The target was small ribosomal subunit protein uS8.

Target sequence: MTMTDPIADFLTRLRNANSAYHDEVTLPHSKLKANIAEILKREGYISDYRTEDARVGKSLVVQLKYGPSRERSIAGLRRVSKPGLRVYAKSTNLPRVLGGLGVAIISTSSGLLTDRQAARQGVGGEVLAYVW

Starting antibody Fv, with each chain numbered sequentially: VH: QVQLVQSGAEVKKPGSSVKVSCKASGYTSDEYAISWVRQAPGQGLEWIGGIVLGYDITNYNAKFQGRVTITVDKSTTTAYMELSSLRSEDTAVYFCARHSIFMGAPDDYVWGQGTTVTVSS VL: DIQMTQSPSSLSASVGDRVTITCKASQSIYSWLAWYQQKPGKAPKFLIYAASNRASGVPDRFSGSGSGTDFTLTISSLQPEDFATYFCQQRYSSSWTFGQGTKLEIK

Computed backbone of the complex, before any changes:
């Protein structure tokens, strides 16, 4: 049975599918997962995502991205803030991944932002994940 | 506990290449990188580039793009920095450093002893 | 590239003094600045990350402050082991750059 951390489940499914060179991964939809997928698309880690009707509710379908020599666009994923141990960052101490080559996904009052977007807006928030 | 041991001093002619090694002993993981930094005599520090130990990810300072290649041999946990087309201004001490790919605690930051490279006619 | 300018380039001080070293970036780097200490013939030592956070094992007499373009490293009461050269480094862009250094000498 999945734990109470749907974001960790999403990241695990992405990691497994990416390691297996699958073209797509399908999982139960949520607004939060779709918002994460939007950041991943904008930052070049996935090629696209879409929502489809399922037998019960909706599914999120993520199209994975590989280079011409089968280079994985996602090198790594890390769940940071967890239900049992939340992690927050102030606008003056936002995380940095690979010196800026990766991203942190931050949940703020303005929605989900990358570390650079949060810094530009002068906001902090809950650190959901690192992607690189 | 982790130590970085670099290869010995080199004297090179202009136009040649140098390859400096940096061997990590002790515990490391896929979430660490090796960065290379140099310091010319009486000068400040200059970042050259780096490589992530667990992934095929390199990043180079644009100043050195085209002249530098950074690699890692994961079986021996040894990083290499090769600088080609050497000039006299490349004379410097070259340091490697292992650090977290996240900006984090200083316990993760370990430096090698430095390798002196002298480029002279 | 983002240029980092340190001030002063050198200073003399006595044990027990308070000293302040500044670092200025050519554009906003928000709070993504690090400070390093280096003694002659040695590799640099990591002191401060994210402008104001001390690295583990760094004495509390070292403090960092600032954001945007203007940053400060303060040593509140100099000890004999603090005489060294200090560097700032921006870690905002993927092409990291260092300040030219500030040499702190014993008076």
């Amino acid at each position: 049975m999945t734990m109470t951390d749907p974001i960790a489940d999403f990241l695990t499914r992405l990691r497994n599918a990416n390691s297996a060179y699958h073209d797509e991964v399908t999982l139960p939809h949520s607004k939060l997962k779709a918002n994460i997928a939007e950041i991943l698309k904008r930052e070049g880690y996935i090629s696209d995502y879409r929502t489809e009707d399922a037998r019960v509710g909706k599914s999120l379908v993520v199209q994975l991205k590989y280079g011409p020599s089968r280079e994985r666009s996602i090198a790594g994923l890390r769940r940071v803030s967890k239900p049992g141990l939340r992690v927050y960052a102030k606008s003056t101490n936002l995380p940095r991944v690979l010196g800026g080559l990766g991203v942190a996904i931050i949940s703020t009052s303005s929605g989900l932002l990358t570390d650079r977007q949060a810094a530009r807006q002068g906001v902090g928030g809950e650190v959901l994940a690192y992607v690189w | 506990q982790v130590q970085l041991v670099q290869s010995g001093a080199e004297v090179k002619k202009p136009g040649s290449s140098v390859k400096v090694s940096c061997k990590a002993s002790g515990y490391t993981s896929d979430e660490y990188a090796i960065s290379w930094v140099r310091q010319a005599p009486g000068q400040g520090l200059e970042w050259i580039g780096g490589i992530v130990l667990g992934y095929d990810i390199t990043n180079y300072n644009a100043k050195f793009q085209g002249r530098v290649t950074i690699t890692v041999d994961k079986s021996t946990t040894t990083a290499y920095m090769e600088l080609s087309s050497l000039r006299s201004e490349d004379t410097a001490v070259y340091f490697c450093a292992r650090h977290s790919i996240f900006m984090g605690a200083p316990d993760d930051y370990v430096w090698g002893q430095g390798t002196t490279v002298t480029v002279s006619s | 590239d983002i240029q980092m300018t340190q001030s002063p380039s050198s200073l003399s001080a006595s044990v027990g003094d308070r000293v302040t070293i500044t670092c200025k970036a050519s554009q906003s780097i928000y709070s993504w600045l690090a400070w390093y200490q280096q003694k002659p013939g040695k590799a640099p030592k990591f002191l401060i990350y994210a402008a104001s956070n001390r690295a583990s094992g760094v004495p509390d007499r070292f403090s960092g402050s600032g954001s945007g373009t203007d940053f400060t490293l303060t040593i509140s009461s100099l000890q004999p082991e603090d005489f060294a050269t200090y560097f700032c480094q921006q870690r905002y862009s993927s092409s990291w750059t260092f300040g030219q250094g500030t040499k702190l000498e014993i008076k």

All structures and changes in binding described here were predicted by computation, and none was measured.

## Trial 1: Heavy 55, 57 and 101, light 32

Heavy Y55L + heavy I57Y + heavy I101W + light W32S was strongly disfavored by the calculation relative to the starting design, the first incumbent. Heavy Y55 had rested against target A75, G76 and W132, with heavy I57 at the fringe. Heavy I101, in CDR-H3, had lain against target L98 and W132, while light W32, in CDR-L1, had covered target L94, R96, D115 and A119.

The variant could not be placed reliably, so its contacts were unknown. Shrinking two aromatic residues while crowding heavy 101 plausibly spoiled the fit.

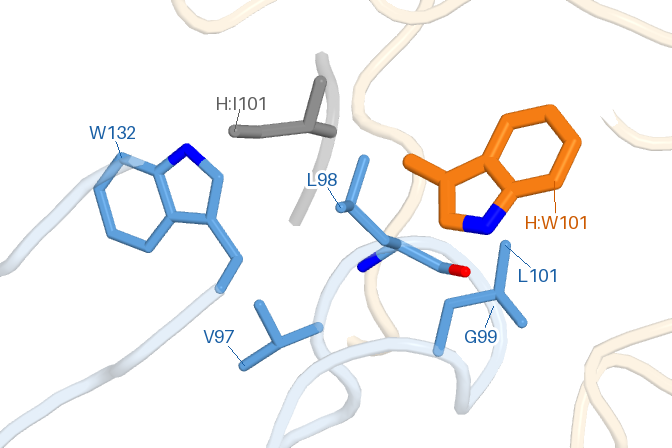
Heavy I101W, laid onto the incumbent's pose near target L98 and W132, with the old side chain gray, the new one orange and target residues blue. Throughout, dashed lines are the polar contacts of just the one model drawn; some don't hold up in repeat predictions, and the text doesn't count them.

## Trial 2: Heavy 101, light 31 and 91

Heavy I101T + light S31G + light R91S was expected to be a much weaker binder than the incumbent. Light S31 had touched target T92, and the backbone of light R91 had hydrogen-bonded to target R96. No dependable pose emerged. Threonine is branched like isoleucine but smaller and more polar, which may have suited the nonpolar patch at target L98 and W132 poorly.

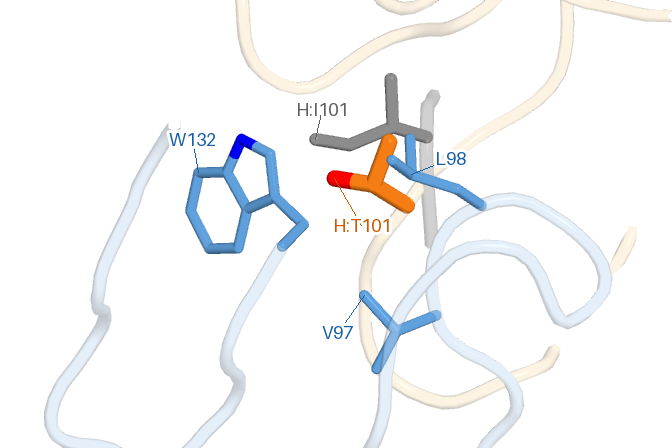
Heavy I101T beside target V97, L98 and W132.

## Trial 3: Heavy 103, light 32

The calculation disfavored heavy M103I + light W32Y. Heavy M103 had lain along target R96, their backbones hydrogen-bonded, and light W32 had donated a hydrogen bond to the backbone of target L94. The new arrangement was uncertain. Tyrosine has a smaller ring system than tryptophan and holds its donor elsewhere, so it may have been unable to supply both the bond and the packing.

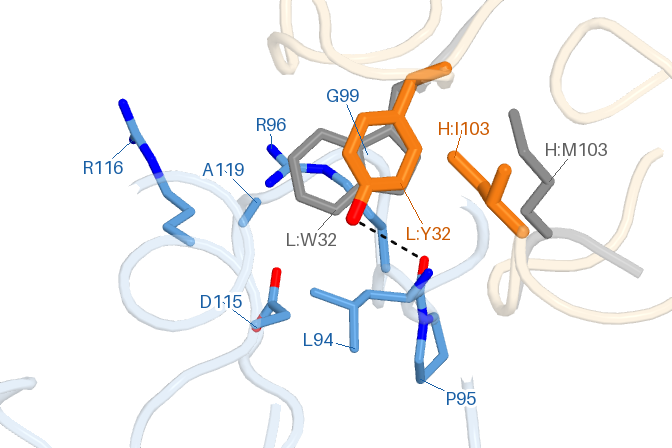
Light W32Y and heavy M103I with target L94, R96, D115 and A119.

## Trial 4: Heavy 59, light 31 and 93

Heavy N59Q + light S31D + light S93A was heavily disfavored. Heavy N59 had contacted target L101, light S31 had met target T92, and light S93 had only grazed target R96 and G99. These modest contacts did not explain so large a loss, and the variant gave no trustworthy pose to inspect.

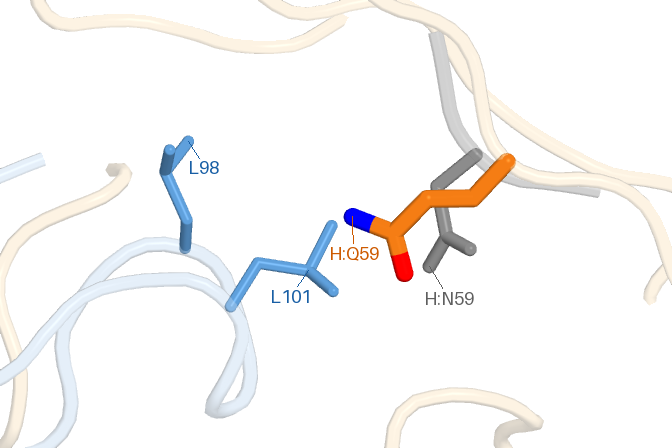
Heavy N59Q, laid onto the incumbent's pose, near target L98 and L101.

## Trial 5: Light 91 and 93

Light R91Y + light S93D was expected to be a much stronger binder and became the incumbent. In CDR-L3, light R91 had made a backbone hydrogen bond to target R96, whereas the tyrosine packed against that arginine. Light D93 merely brushed target G99, and light W32 gained contact with target P95.

A likely explanation was that an aromatic ring made a better neighbor for an arginine than another positive charge did. The aspartate may have added longer-range attraction, although it formed no salt bridge. The trial did not separate the two effects.

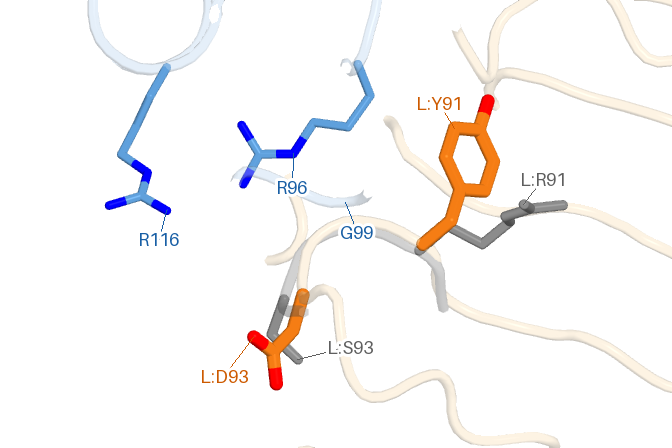
Light R91Y and light S93D with target R96, G99 and R116.

## Trial 6: Light 30, 31 and 49

Light Y30F + light S31I + light Y49S was favored by the calculation, and all three mutations were carried forward. Light F30 kept the contacts with target A119 and R120, suggesting that the ring mattered more than the hydroxyl. Light I31 reached beyond target T92 to N93 and L94, while the framework mutation at light 49 gave up a marginal contact with target N93.

The neighbors adjusted too. Light N53 hydrogen-bonded to the backbone of target T92 and replaced light A50 against target N93, and light W32 traded packing against target L94 for R116. Better coverage of this target loop may have supplied the gain.

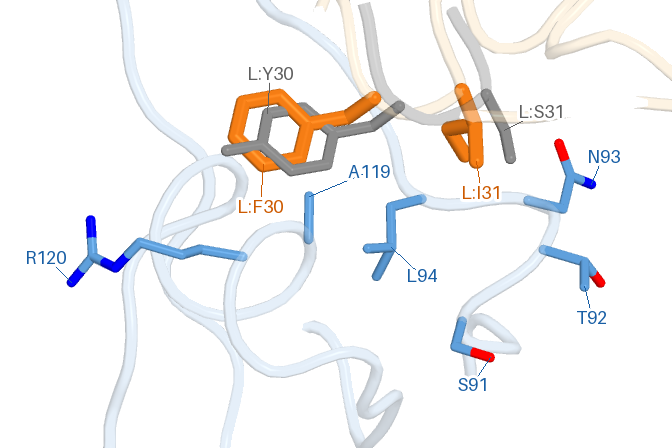
Light Y30F and light S31I with target T92, N93, L94, A119 and R120.

## Trial 7: Heavy 31, 55 and 103, light 30

With heavy E31F + heavy Y55F + heavy M103P + light F30D, a far weaker binder was expected. Heavy E31 had formed a salt bridge with target R78, which phenylalanine cannot do, and aspartate at light 30 removed the ring that had rested on the target helix. Heavy 55 lost its hydroxyl, and proline may have distorted CDR-H3 beside target R96. Without a credible pose, the blame could not be divided.

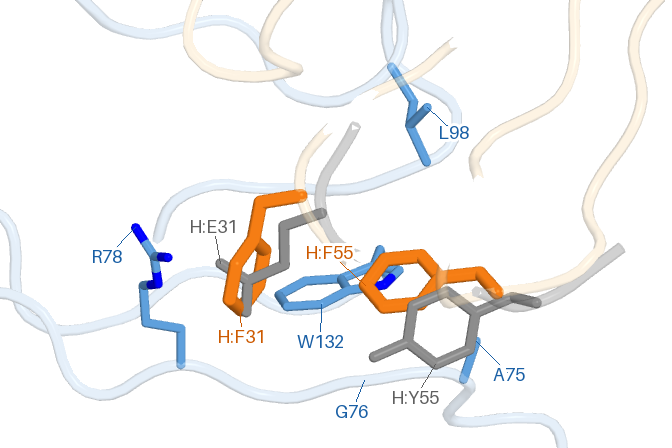
Heavy Y55F and heavy E31F, laid onto the incumbent's pose, near target A75, G76, R78 and W132.

## Trial 8: Heavy 57, light 92 to 94

The calculation strongly disfavored heavy I57P + light Y92L + light D93N + light S94F. In the incumbent, light Y92 had packed against target R96 and R116 and hydrogen-bonded to both, while light S94 had shared a backbone hydrogen bond with target G99. The other two positions had been peripheral. The variant's placement was unresolved, but leucine lacked the ring and hydroxyl that had probably suited those arginines.

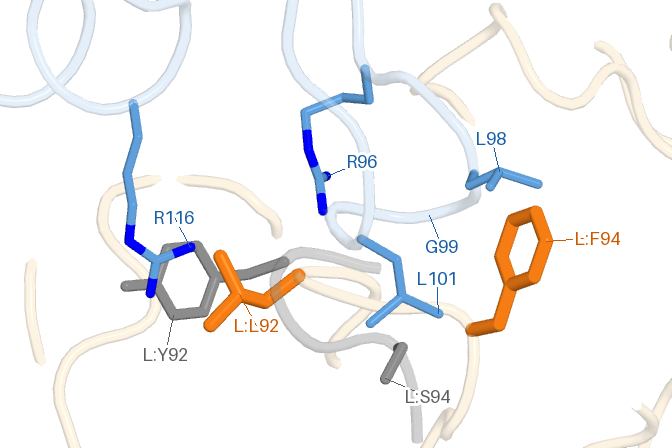
Light Y92L and light S94F with target R96, G99, L101 and R116.

## Trial 9: Light 32, 53, 92 and 93

Light W32Y + light N53V + light Y92I + light D93Q was expected to bind much more weakly. Light N53 had hydrogen-bonded to target T92 and N93, and light Y92 to target R116. Valine and isoleucine side chains can make no such bonds, which may have compounded the loss of the tryptophan beside target L94. No reliable structure was available to check this.

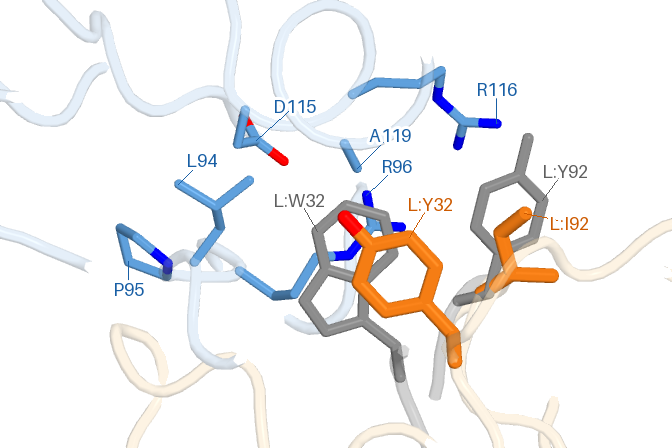
Light W32Y and light Y92I with target L94, R96, D115 and R116.

## Trial 10: Heavy 55 and 101, light 32

Heavy Y55F + heavy I101L + light W32Y was disfavored by a wide margin. Heavy Y55 and I101 had both contacted target W132, and light W32 had spanned the target's loop and helix. Each substitution was chemically conservative, yet together they left no convincing pose. This suggested that at least one of these sites depended on exact shape or hydrogen bonding.

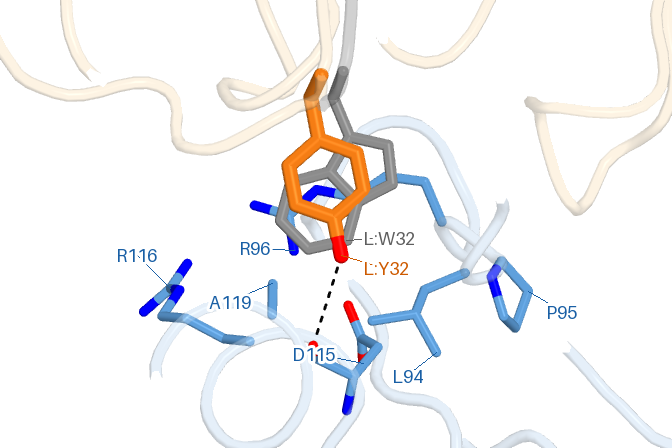
Light W32Y among target L94, P95, R96, D115, R116 and A119.

## Trial 11: Heavy 102, light 91 and 93

A much weaker binder was expected from heavy F102S + light Y91A + light D93K. Heavy F102 had nestled among target R78, V97, Y130 and W132, whereas serine made no lasting contact. Light A91 exchanged the tyrosine's packing against target R96 for a backbone hydrogen bond, and light K93 still only grazed target G99. Light W32, N53 and S94 also lost some packing. Removing two rings probably hurt, as may adding positive charge near an arginine-rich surface.

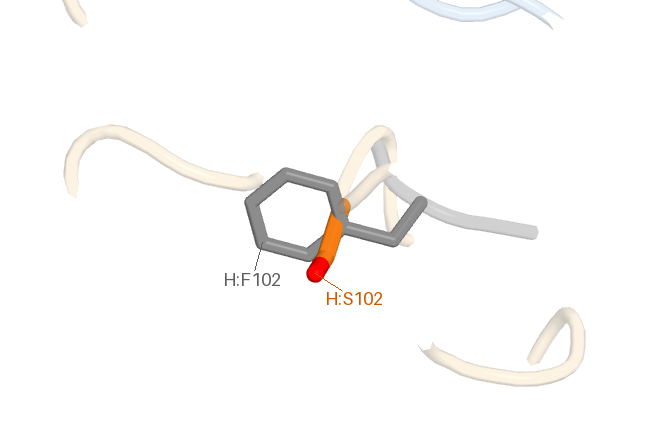
Heavy F102S, with the old binder laid onto the new pose and no target residue close enough to be drawn.

## Trial 12: Heavy 101, light 91

Heavy I101L + light Y91R was strongly disfavored by the calculation. Leucine moved the branch point of the side chain that had met target L98 and W132, and the reversion restored a positive charge beside target R96. Although the new contacts could not be established, the outcome agreed with the charge argument from trial 5.

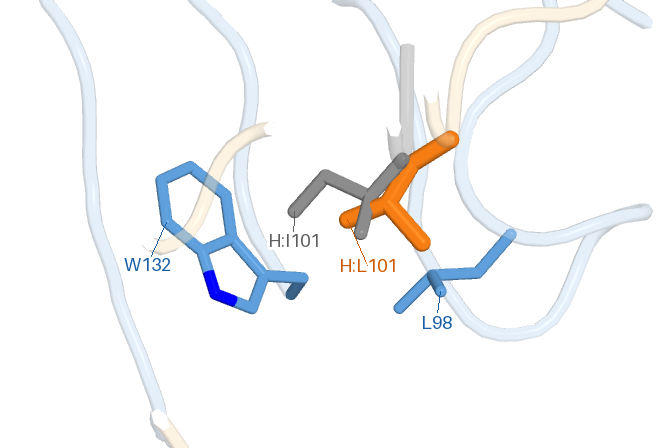
Heavy I101L, laid onto the incumbent's pose, beside target L98 and W132.

## Trial 13: Heavy 101, light 30 and 32

Heavy I101L + light F30Y + light W32Y was expected to be far weaker than the incumbent. Its pose was uncertain, but tyrosine at light 30 had earlier made the same contacts with target A119 and R120 as phenylalanine. Suspicion therefore fell on the other two mutations, a pair shared with trial 10.

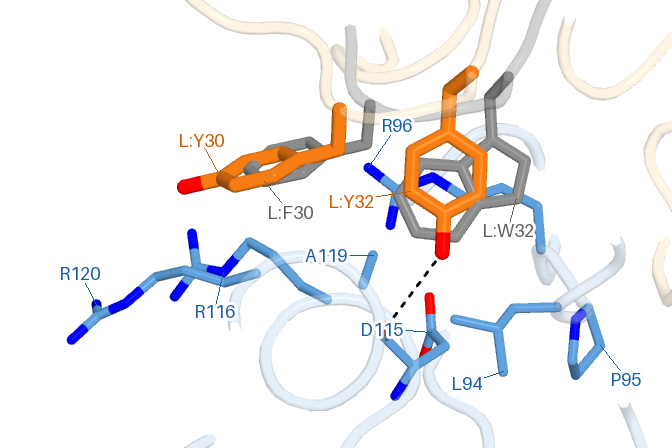
Light W32Y and light F30Y with target L94, R96, A119 and R120.

## Trial 14: Heavy 55 and 102, light 94

The calculation disfavored heavy Y55I + heavy F102L + light S94V. Heavy I55 retained target A75 but lost G76 and W132, and heavy L102 retained target V97 and Y130 but lost R78 and W132. Light V94 kept the backbone bond to target G99 and added contact with target L98. The aliphatic heavy-chain replacements apparently covered the target's strands less fully than the flat rings had.

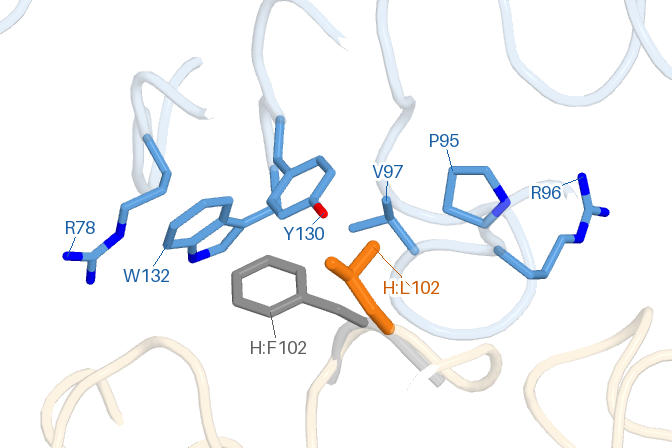
Heavy F102L with target R78, V97, Y130 and W132.

## Trial 15: Heavy 106, light 30, 31 and 96

Heavy P106E + light F30Y + light I31S + light W96Y was expected to be a stronger binder and replaced the incumbent. Neither heavy P106 nor light W96 had held a steady contact in the outgoing design. Now heavy E106 formed a salt bridge with target R78, and light Y96 hydrogen-bonded to the backbone of target L98 and G99 while resting against the glycine.

Light 30 and 31 returned to their starting residues, with light S31 touching only target T92. Light N53 lost its bond to target T92, and light A50 took its place against target N93. The new polar contacts plausibly outweighed the losses.

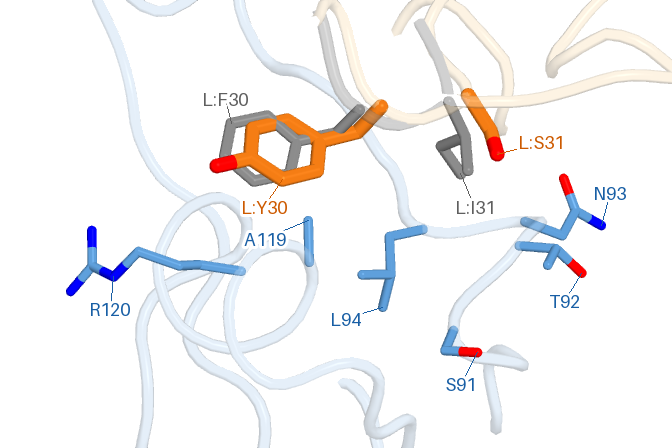
Light I31S and light F30Y with target T92, N93, L94, A119 and R120.

## Trial 16: Heavy 57 and 102, light 92 and 94

Heavy I57Y + heavy F102D + light Y92D + light S94W was disfavored, and the incumbent stayed. Heavy Y57 packed against target A75, L98 and W132, light D92 formed salt bridges with target R96 and R116, and light W94 added packing against target G99.

Heavy D102, however, lost target R78, V97 and W132, although it kept Y130, touched P95 and bonded to the backbone of R96. The salt bridge from heavy E106 also disappeared. Putting a charge into a largely nonpolar site may have cost more than the added contacts returned.

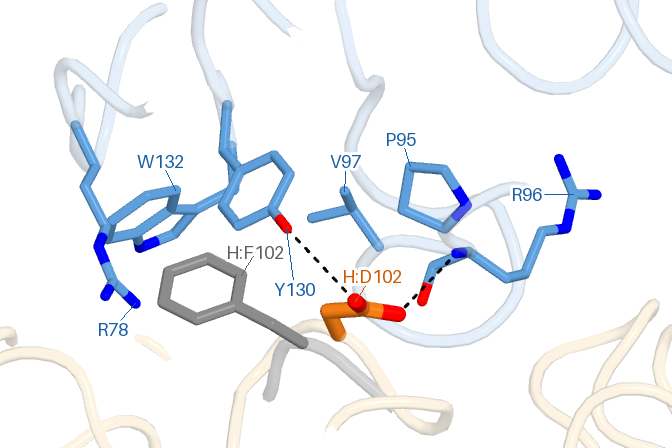
Heavy F102D with target R78, P95, R96, V97, Y130 and W132.

## The final design and what the predictions favored

The best design came from trial 15 and was expected to be a much stronger binder than the start. It carried heavy P106E + light Y49S + light R91Y + light S93D + light W96Y.

Final sequence: VH: QVQLVQSGAEVKKPGSSVKVSCKASGYTSDEYAISWVRQAPGQGLEWIGGIVLGYDITNYNAKFQGRVTITVDKSTTTAYMELSSLRSEDTAVYFCARHSIFMGAEDDYVWGQGTTVTVSS VL: DIQMTQSPSSLSASVGDRVTITCKASQSIYSWLAWYQQKPGKAPKFLISAASNRASGVPDRFSGSGSGTDFTLTISSLQPEDFATYFCQQYYDSSYTFGQGTKLEIK

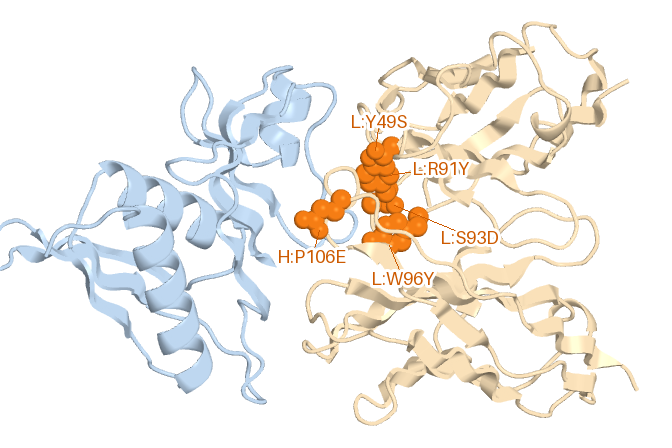
The whole final complex, with the target pale blue, the binder pale orange and side chains that differ from the start as orange spheres.

On the heavy chain, the predictions favored aromatic rings at 55 and 102 and isoleucine at 101, together covering the patch around target V97, L98, Y130 and W132. Glutamates at heavy 31 and 106 paired with target R78. On the light chain, they favored tryptophan at 32 between the target's loop and helix, tyrosines at 91 and 92 against target R96 and R116, and tyrosine at 96 to bond with the backbone of target L98 and G99. Light 30 accommodated tyrosine or phenylalanine, and light 31 serine or isoleucine.

Because mutations always came in groups, these preferences remained inferences. The predictions argued against replacing heavy I101 or light W32 even conservatively, shrinking or charging heavy F102, stripping the ring from light Y92, and adding positive charge near target R96.